Target, carbon monoxide dehydrogenase from Aureimonas: MKIEGEVWLPLERERVWQGLNDPGVLKDCIHACEHLEWVGPDLLEATVAVKVSIARVRFHGTIRLSDVVPAERYVLNGEGRGIAGAASGRAHVHLSDADGGTRLAYRAEASAGGKLAEFGQAWIEKAGRKLAERFFQRFQARIEEGNV

Starting minibinder: DKFDELIEAIKNGDYDKAYEILINLFDGSEKFAKKALSELRKLGEEFKKRGLLDDEDNIFEMGLPMFFILFKVLYEYENQ

The predicted pose of the binder on its target:
């Protein structure tokens, strides 16, 4: 699965960067995220819980940062494991000045093994794009609250 | 794709079509196809009861728990 796009944010790169590295901000932007915290200088731990009927299906994972250039770029390396399998992903994130704000460009690749990924590949790609759009909408709202 | 077809089948109450899709996903296993269908049917009937099936955003939102239902049942099938 491959997803790419860009978004314009009406804040300077340094403020966008602060938000991208604040687990409190990110937790509020990630769908169904129960927990997100730094467990090392370049390592986050995350728990996502999706409600299914009367139960929750939990996924646990890590996000490791690499190739970090503050307020400019980084690479996110994610690994997740749940009851029904494992997934991994890599995202390149780039910030640049544009039109009095910040242009955020991203390119993400993810791999999930098994029959379900192949069964719903087109739906997964569509869902990923929709979730990314919702993430950045929430992200913008969240960092604008902190701007004043 | 087959998951989009499954969503449409559940939306329309076409449980024969939903079963056809599920039996292929579970390699002909009636036990697990029926288990998955039972859960998906309950979800679809609940969305229908609440009047949610006439809005594309709500139908997409139904797809997320459907995906995780299949995730759960497929795990059980593969670890029997």
């Amino acid at each position: 699965m491959k997803i790419e796009g860009e978004v314009w944010l009406p804040l300077e790169r340094e403020r966008v960067w602060q938000g991208l590295n604040d687990p409190g901000v990110l937790k509020d932007c990630i769908h169904a995220c129960e927990h997100l915290e730094w467990v090392g200088p370049d390592l986050l731990e995350a728990t996502v819980a999706v409600k299914v009927s009367i139960a929750r299906v939990r996924f646990h994972g890590t996000i490791r940062l690499s190739d970090v250039v503050p307020a400019e770029r980084y690479v996110l390396n994610g690994e997740g494991r749940g009851i029904a399998g494992a997934a991994s992903g890599r995202a390149h994130v780039h910030l640049s000045d544009a039109d009095g704000g910040t242009r955020l460009a991203y390119r993400a690749e993810a791999s999930a093994g098994g029959k379900l990924a192949e069964f719903g590949q087109a739906w997964i790609e569509k869902a990923g794009r929709k979730l990314a759009e919702r993430f950045f909408q929430r992200f913008q709202a969240r960092i604008e609250e902190g701007n004043v | 794709d087959k998951f989009d077809e499954l969503i449409e089948a559940i939306k329309n109450g076409d449980y024969d079509k939903a079963y056809e899709i599920l039996i292929n996903l579970f390699d002909g296993s009636e036990k697990f196809a029926k288990k998955a269908l039972s859960e998906l049917r309950k979800l679809g009937e609940e969305f229908k009861k609440r009047g949610l099936l006439d809005d594309e955003d709500n139908i997409f939102e139904m797809g997320l728990p459907m995906f995780f239902i299949l995730f759960k049942v497929l795990y059980e099938y593969e670890n029997q």

All structures and binding effects here are computed, not measured.

## Phe71 to alanine

With alanine in place of Phe71 on helix 4, the binder gains predicted affinity over the start. The phenyl ring lies against target Phe59, Ala84 and Leu116, of which alanine keeps only Ala84, and binder Phe68 shifts from target Phe59 to Val57. A gain from a smaller side chain suggests that the ring crowds this patch. The mutant becomes the incumbent, the design that further mutations build on.

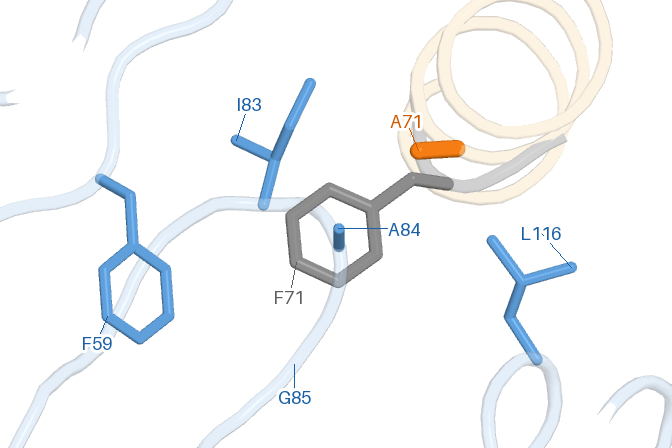
Alanine (orange) in place of binder Phe71 (gray), with target Phe59, Ile83, Ala84, Gly85 and Leu116 in blue. In every panel, a dashed line is a polar contact in that particular model; the text counts only contacts that most of the models share.

## Leu70 to isoleucine

With isoleucine in place of binder Leu70, the complex is predicted to form about as readily as the incumbent's. This helix 4 residue keeps target Leu116 but gives up Phe119, a contact that appears dispensable. Leu70 stays.

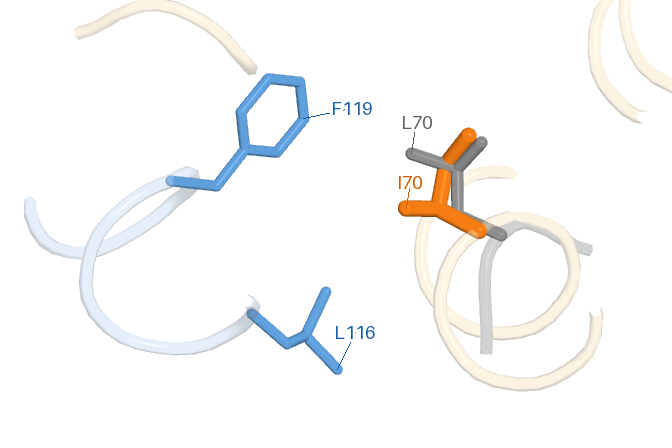
Isoleucine in place of Leu70, with target Leu116 and Phe119.

## Phe3 to leucine

Leucine in place of Phe3, on binder helix 1, is expected to leave binding essentially untouched. Both residues meet target Phe119, Gly120 and Trp123 and share a main-chain hydrogen bond with Phe119, so an aromatic ring seems unnecessary. Phe3 stays.

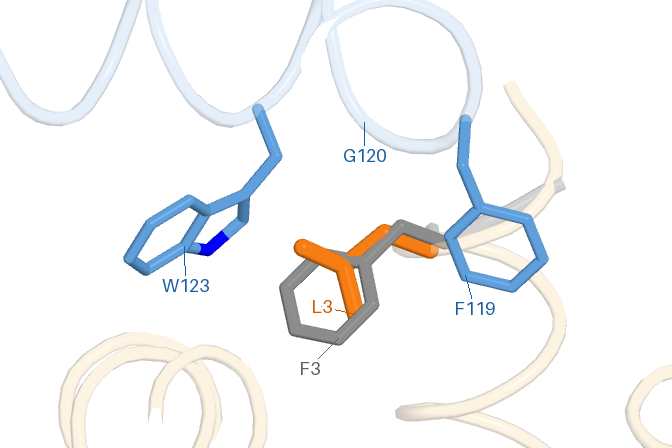
Leucine in place of Phe3, with target Phe119, Gly120 and Trp123.

## Lys2 to methionine

Methionine in place of binder Lys2 gives roughly equal predicted affinity. Either side chain rests against target Phe119, suggesting that lysine contributes through its hydrocarbon stem more than its charge. The incumbent stands.

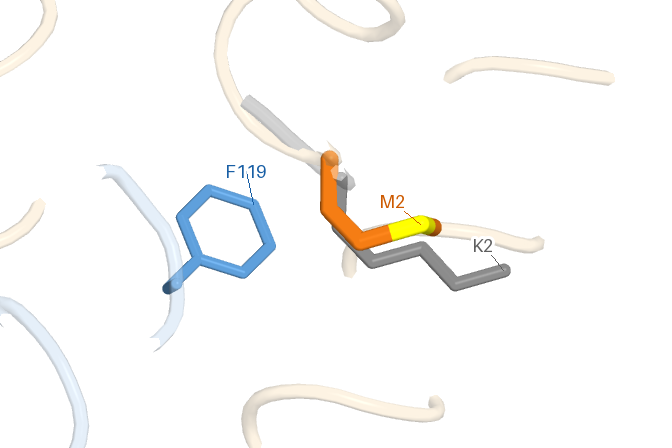
Methionine in place of Lys2, beside target Phe119.

## Asp1 to tyrosine

With tyrosine in place of Asp1, the modelled binder holds the target more loosely than the incumbent does. The N-terminal aspartate touches target Gly120 and Ala122 and hydrogen-bonds to the backbone of Gln121, Ala122 and Trp123, whereas tyrosine only grazes Ala122. The lost bonds need not be the cause, since a bulky ring may itself fit poorly here. Asp1 stays.

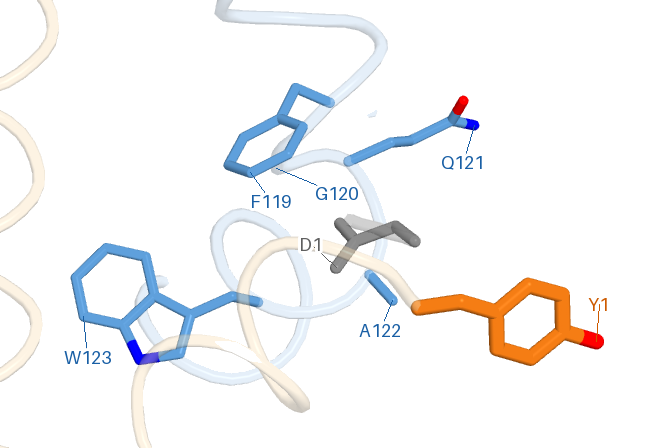
Tyrosine in place of Asp1, with target Phe119 through Trp123.

## Phe3 to aspartate

The binder with aspartate in place of Phe3 loses a great deal of predicted affinity. Aspartate keeps the same neighbours and hydrogen-bonds to the backbone of target Ala122 and Trp123, but the main-chain bond to Phe119 disappears, and binder Phe60 leaves target Ala127. Burying a charge between aromatic rings probably costs more than the new bonds repay. The mutation is dropped.

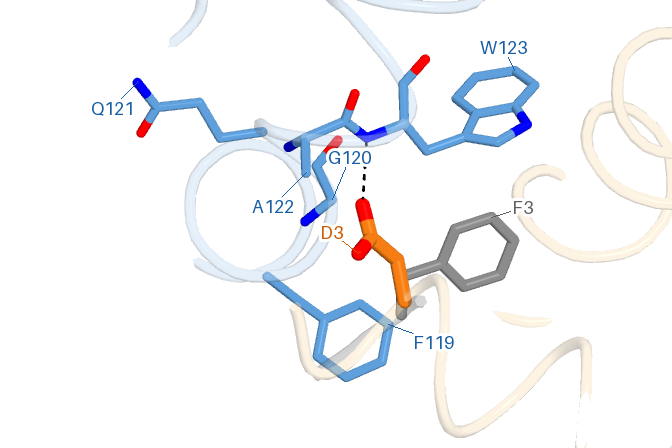
Aspartate in place of Phe3, with target Phe119 through Trp123.

## Phe3 to tryptophan

With tryptophan in place of binder Phe3, the complex is predicted to form less readily. The larger ring additionally reaches target Leu116, but the main-chain bond to target Phe119 is lost, as is binder Leu70's contact with that residue. Phenylalanine and leucine both preserve this bond, so the site seems to suit a hydrophobic group of limited size. Phe3 stays.

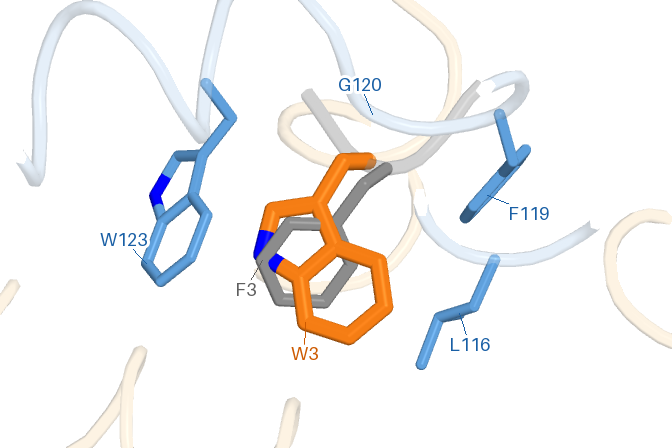
Tryptophan in place of Phe3, with target Leu116, Phe119, Gly120 and Trp123.

## Leu64 to glutamine

Glutamine in place of Leu64, on binder helix 4, is expected to leave binding much as it is. It keeps target Trp123 and adds Val50, while binder Phe60 gains a backbone hydrogen bond to Trp123. Binder Asp4 loses its salt bridge to target Lys126, and binder Ile69 parts from target Val52. These changes may cancel out, and Leu64 stays.

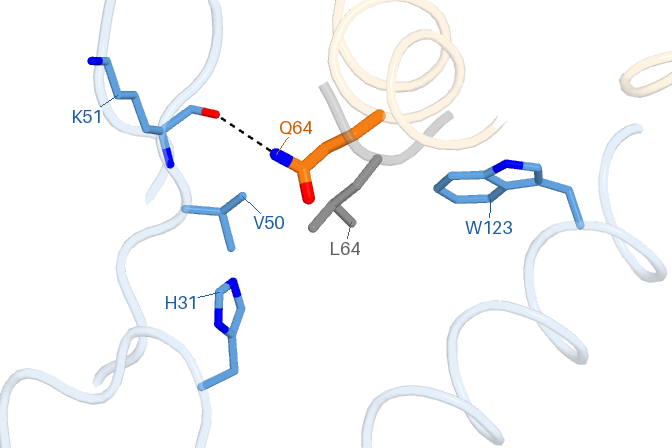
Glutamine in place of Leu64, with target His31, Val50, Lys51 and Trp123.

## Ile21 to phenylalanine

Phenylalanine in place of Ile21, on binder helix 2, yields predicted affinity on a par with the incumbent's. Both touch target Phe119, but with the ring present, binder Leu70 and Leu74 lose target Phe119 and Leu116, respectively. The extra bulk seems only to redistribute the packing, and it is not kept.

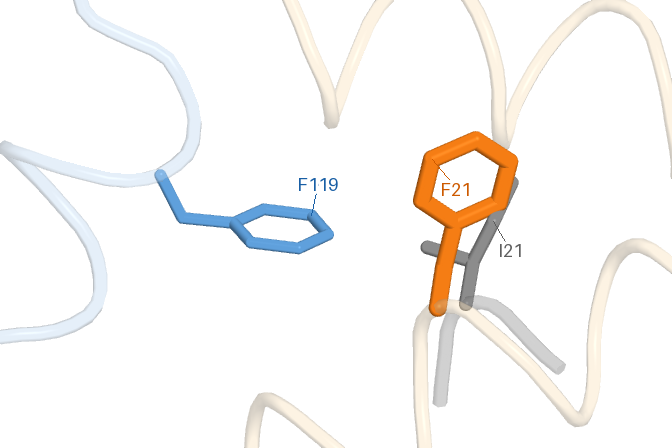
Phenylalanine in place of Ile21, beside target Phe119.

## Lys2 to leucine

With leucine in place of Lys2, the modelled binder holds on about as tightly as the incumbent. Like lysine and methionine, leucine leans on target Phe119, again suggesting that charge matters little here. Lys2 stays.

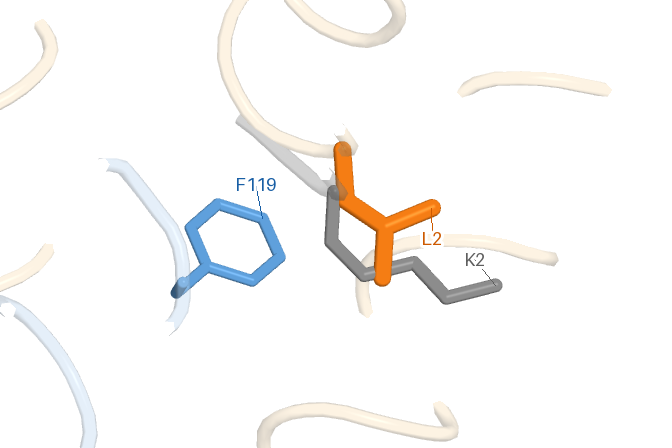
Leucine in place of Lys2, beside target Phe119.

## Leu70 to lysine

The binder with lysine in place of Leu70 suffers a large loss of predicted affinity. Leucine sits against target Leu116 and Phe119, but the mutant cannot be placed reliably on the target, so its contacts are unknown. Since isoleucine is tolerated, the likely problem is a charge in a nonpolar patch. Leu70 stays.

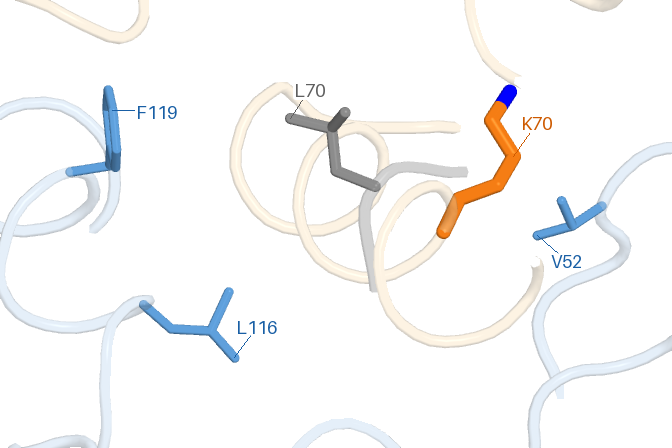
Lysine in place of Leu70, with target Val52, Leu116 and Phe119.

## Pro65 to lysine

With lysine in place of Pro65, on binder helix 4, the complex is predicted to form far more readily. Proline only brushes target Val52, whereas lysine hydrogen-bonds to the backbone of target Lys51. Binder Asp57 also gains a salt bridge to target Arg134. Both bonds may help, as may removing a proline from a helix, and this mutant cannot separate those effects. It becomes the incumbent, carrying Lys65 and Ala71.

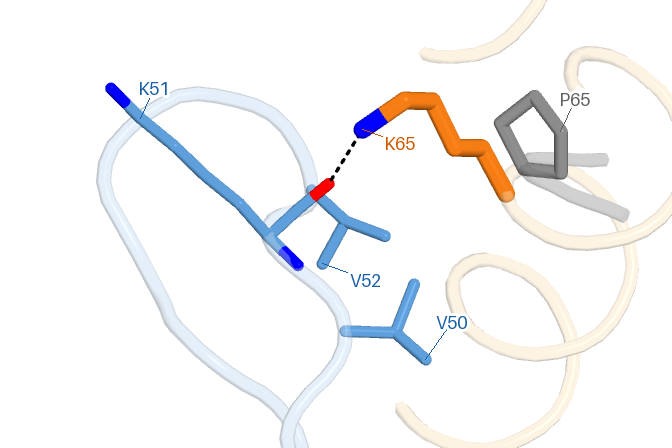
Lysine in place of Pro65, with target Val50, Lys51 and Val52.

## Asp4 to asparagine

Asparagine in place of binder Asp4 is expected to make little difference to binding. The neutral amide stays against target Trp123 but forfeits the salt bridge to Lys126, and binder Leu74 loses target Leu116. That ion pair apparently adds little, perhaps because water competes for it. The incumbent stands.

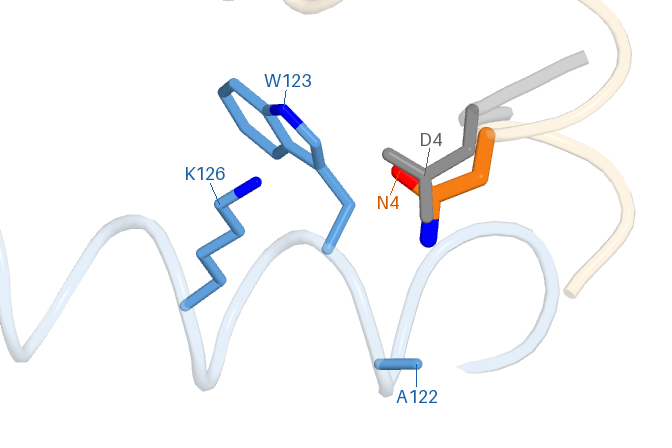
Asparagine in place of Asp4, with target Ala122, Trp123 and Lys126.

## Phe68 to alanine

Alanine in place of binder Phe68 brings a gain in predicted affinity. Both residues touch target Val50 and Val57, so the contacts do not explain the result. As at position 71, a turn away, a small side chain may let helix 4 settle more comfortably. Ala68 joins Lys65 and Ala71 in the new incumbent.

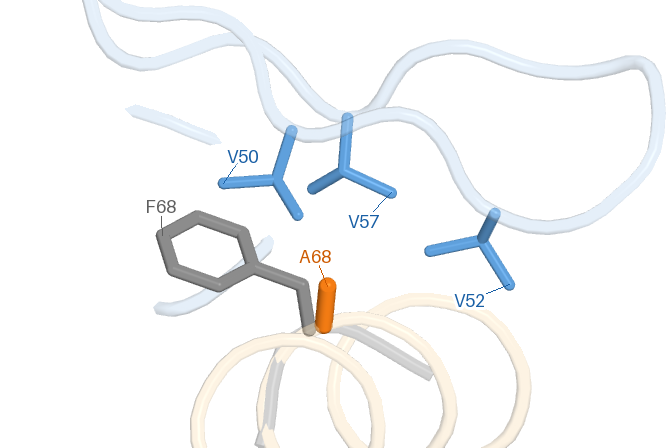
Alanine in place of Phe68, with target Val50, Val52 and Val57.

## Asp1 to valine

With valine in place of Asp1, the modelled binder grips about as tightly as the incumbent. Valine merely skims target Phe119 and loses aspartate's contacts and hydrogen bonds along Gly120 to Trp123. Binder Phe3 and Leu74 also lose target Gly120 and Lys115, respectively. Aspartate's bonds therefore look dispensable, and tyrosine's penalty more plausibly reflects its bulk, though it was tested in an earlier incumbent. Asp1 stays.

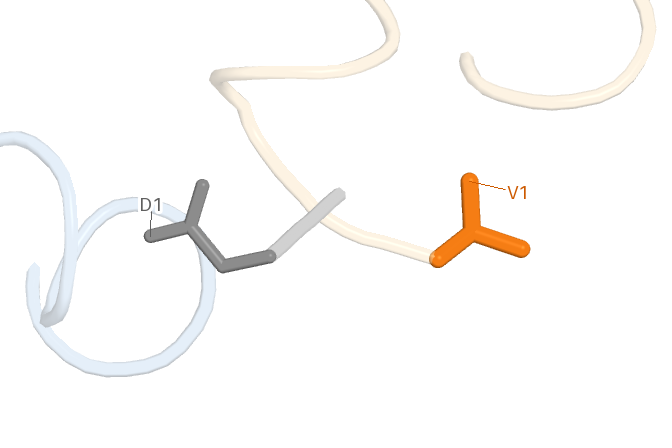
Valine in place of Asp1, with the old binder laid onto the new pose and no target residue near enough to draw.

## Asp27 to glutamate

The binder with glutamate in place of Asp27 roughly keeps its predicted affinity. This loop residue retains its salt bridge to target Lys115, and the longer side chain also lies against that lysine, to no evident benefit. Asp27 stays.

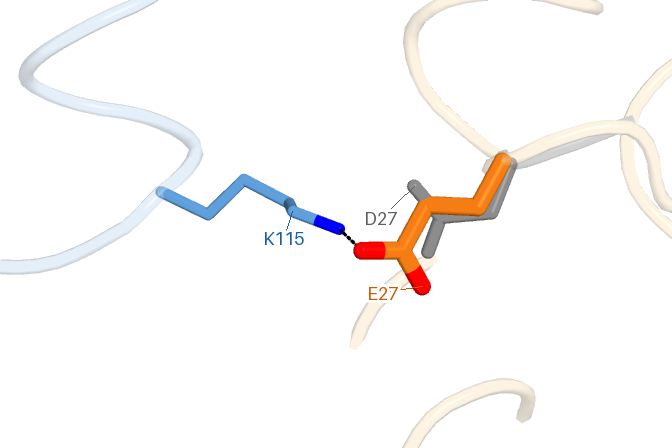
Glutamate in place of Asp27, beside target Lys115.

## Final design and target preferences

The best design has lysine in place of Pro65 and alanine in place of both Phe68 and Phe71. It is predicted to bind far better than the start, with a confidently modelled interface.

Final sequence: DKFDELIEAIKNGDYDKAYEILINLFDGSEKFAKKALSELRKLGEEFKKRGLLDDEDNIFEMGLKMFAILAKVLYEYENQ

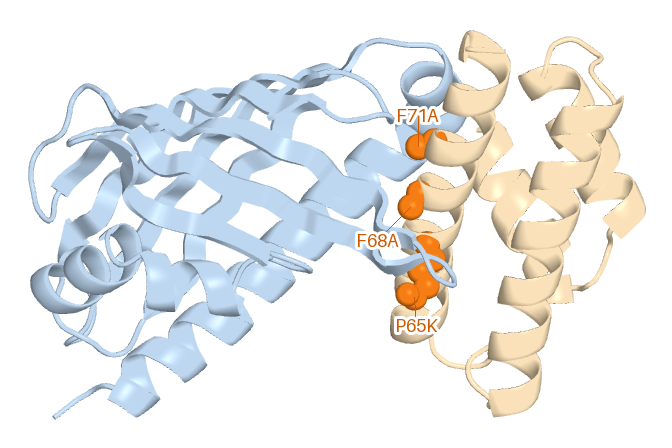
The final complex, with the target pale blue, the binder pale orange and the side chains that differ from the start as orange spheres.

The predictions favor a nonpolar binder surface over target Leu116, Phe119 and Trp123, supplied by Phe3, Leu6, Ile7, Ile21, Leu25, Phe60, Phe67 and Leu70. Binder position 3 suits phenylalanine or leucine, with its main-chain hydrogen bond intact, and position 70 suits leucine or isoleucine. Where helix 4 meets the target's strands and Ala84 loop, they favor alanine at binder positions 68 and 71, and a lysine at 65 that reaches the target backbone.

Acidic binder residues at 27, 57 and 61 pair with target Lys115, Lys130 and Arg134, though no mutant tests removing these charges. Binder positions 2, 4, 21 and 64 tolerate the replacements tried. Above all, the predictions argue against aspartate at 3, lysine at 70 and proline at 65. They also disfavor excess bulk: tyrosine at 1, tryptophan at 3, and phenylalanine at 68 or 71.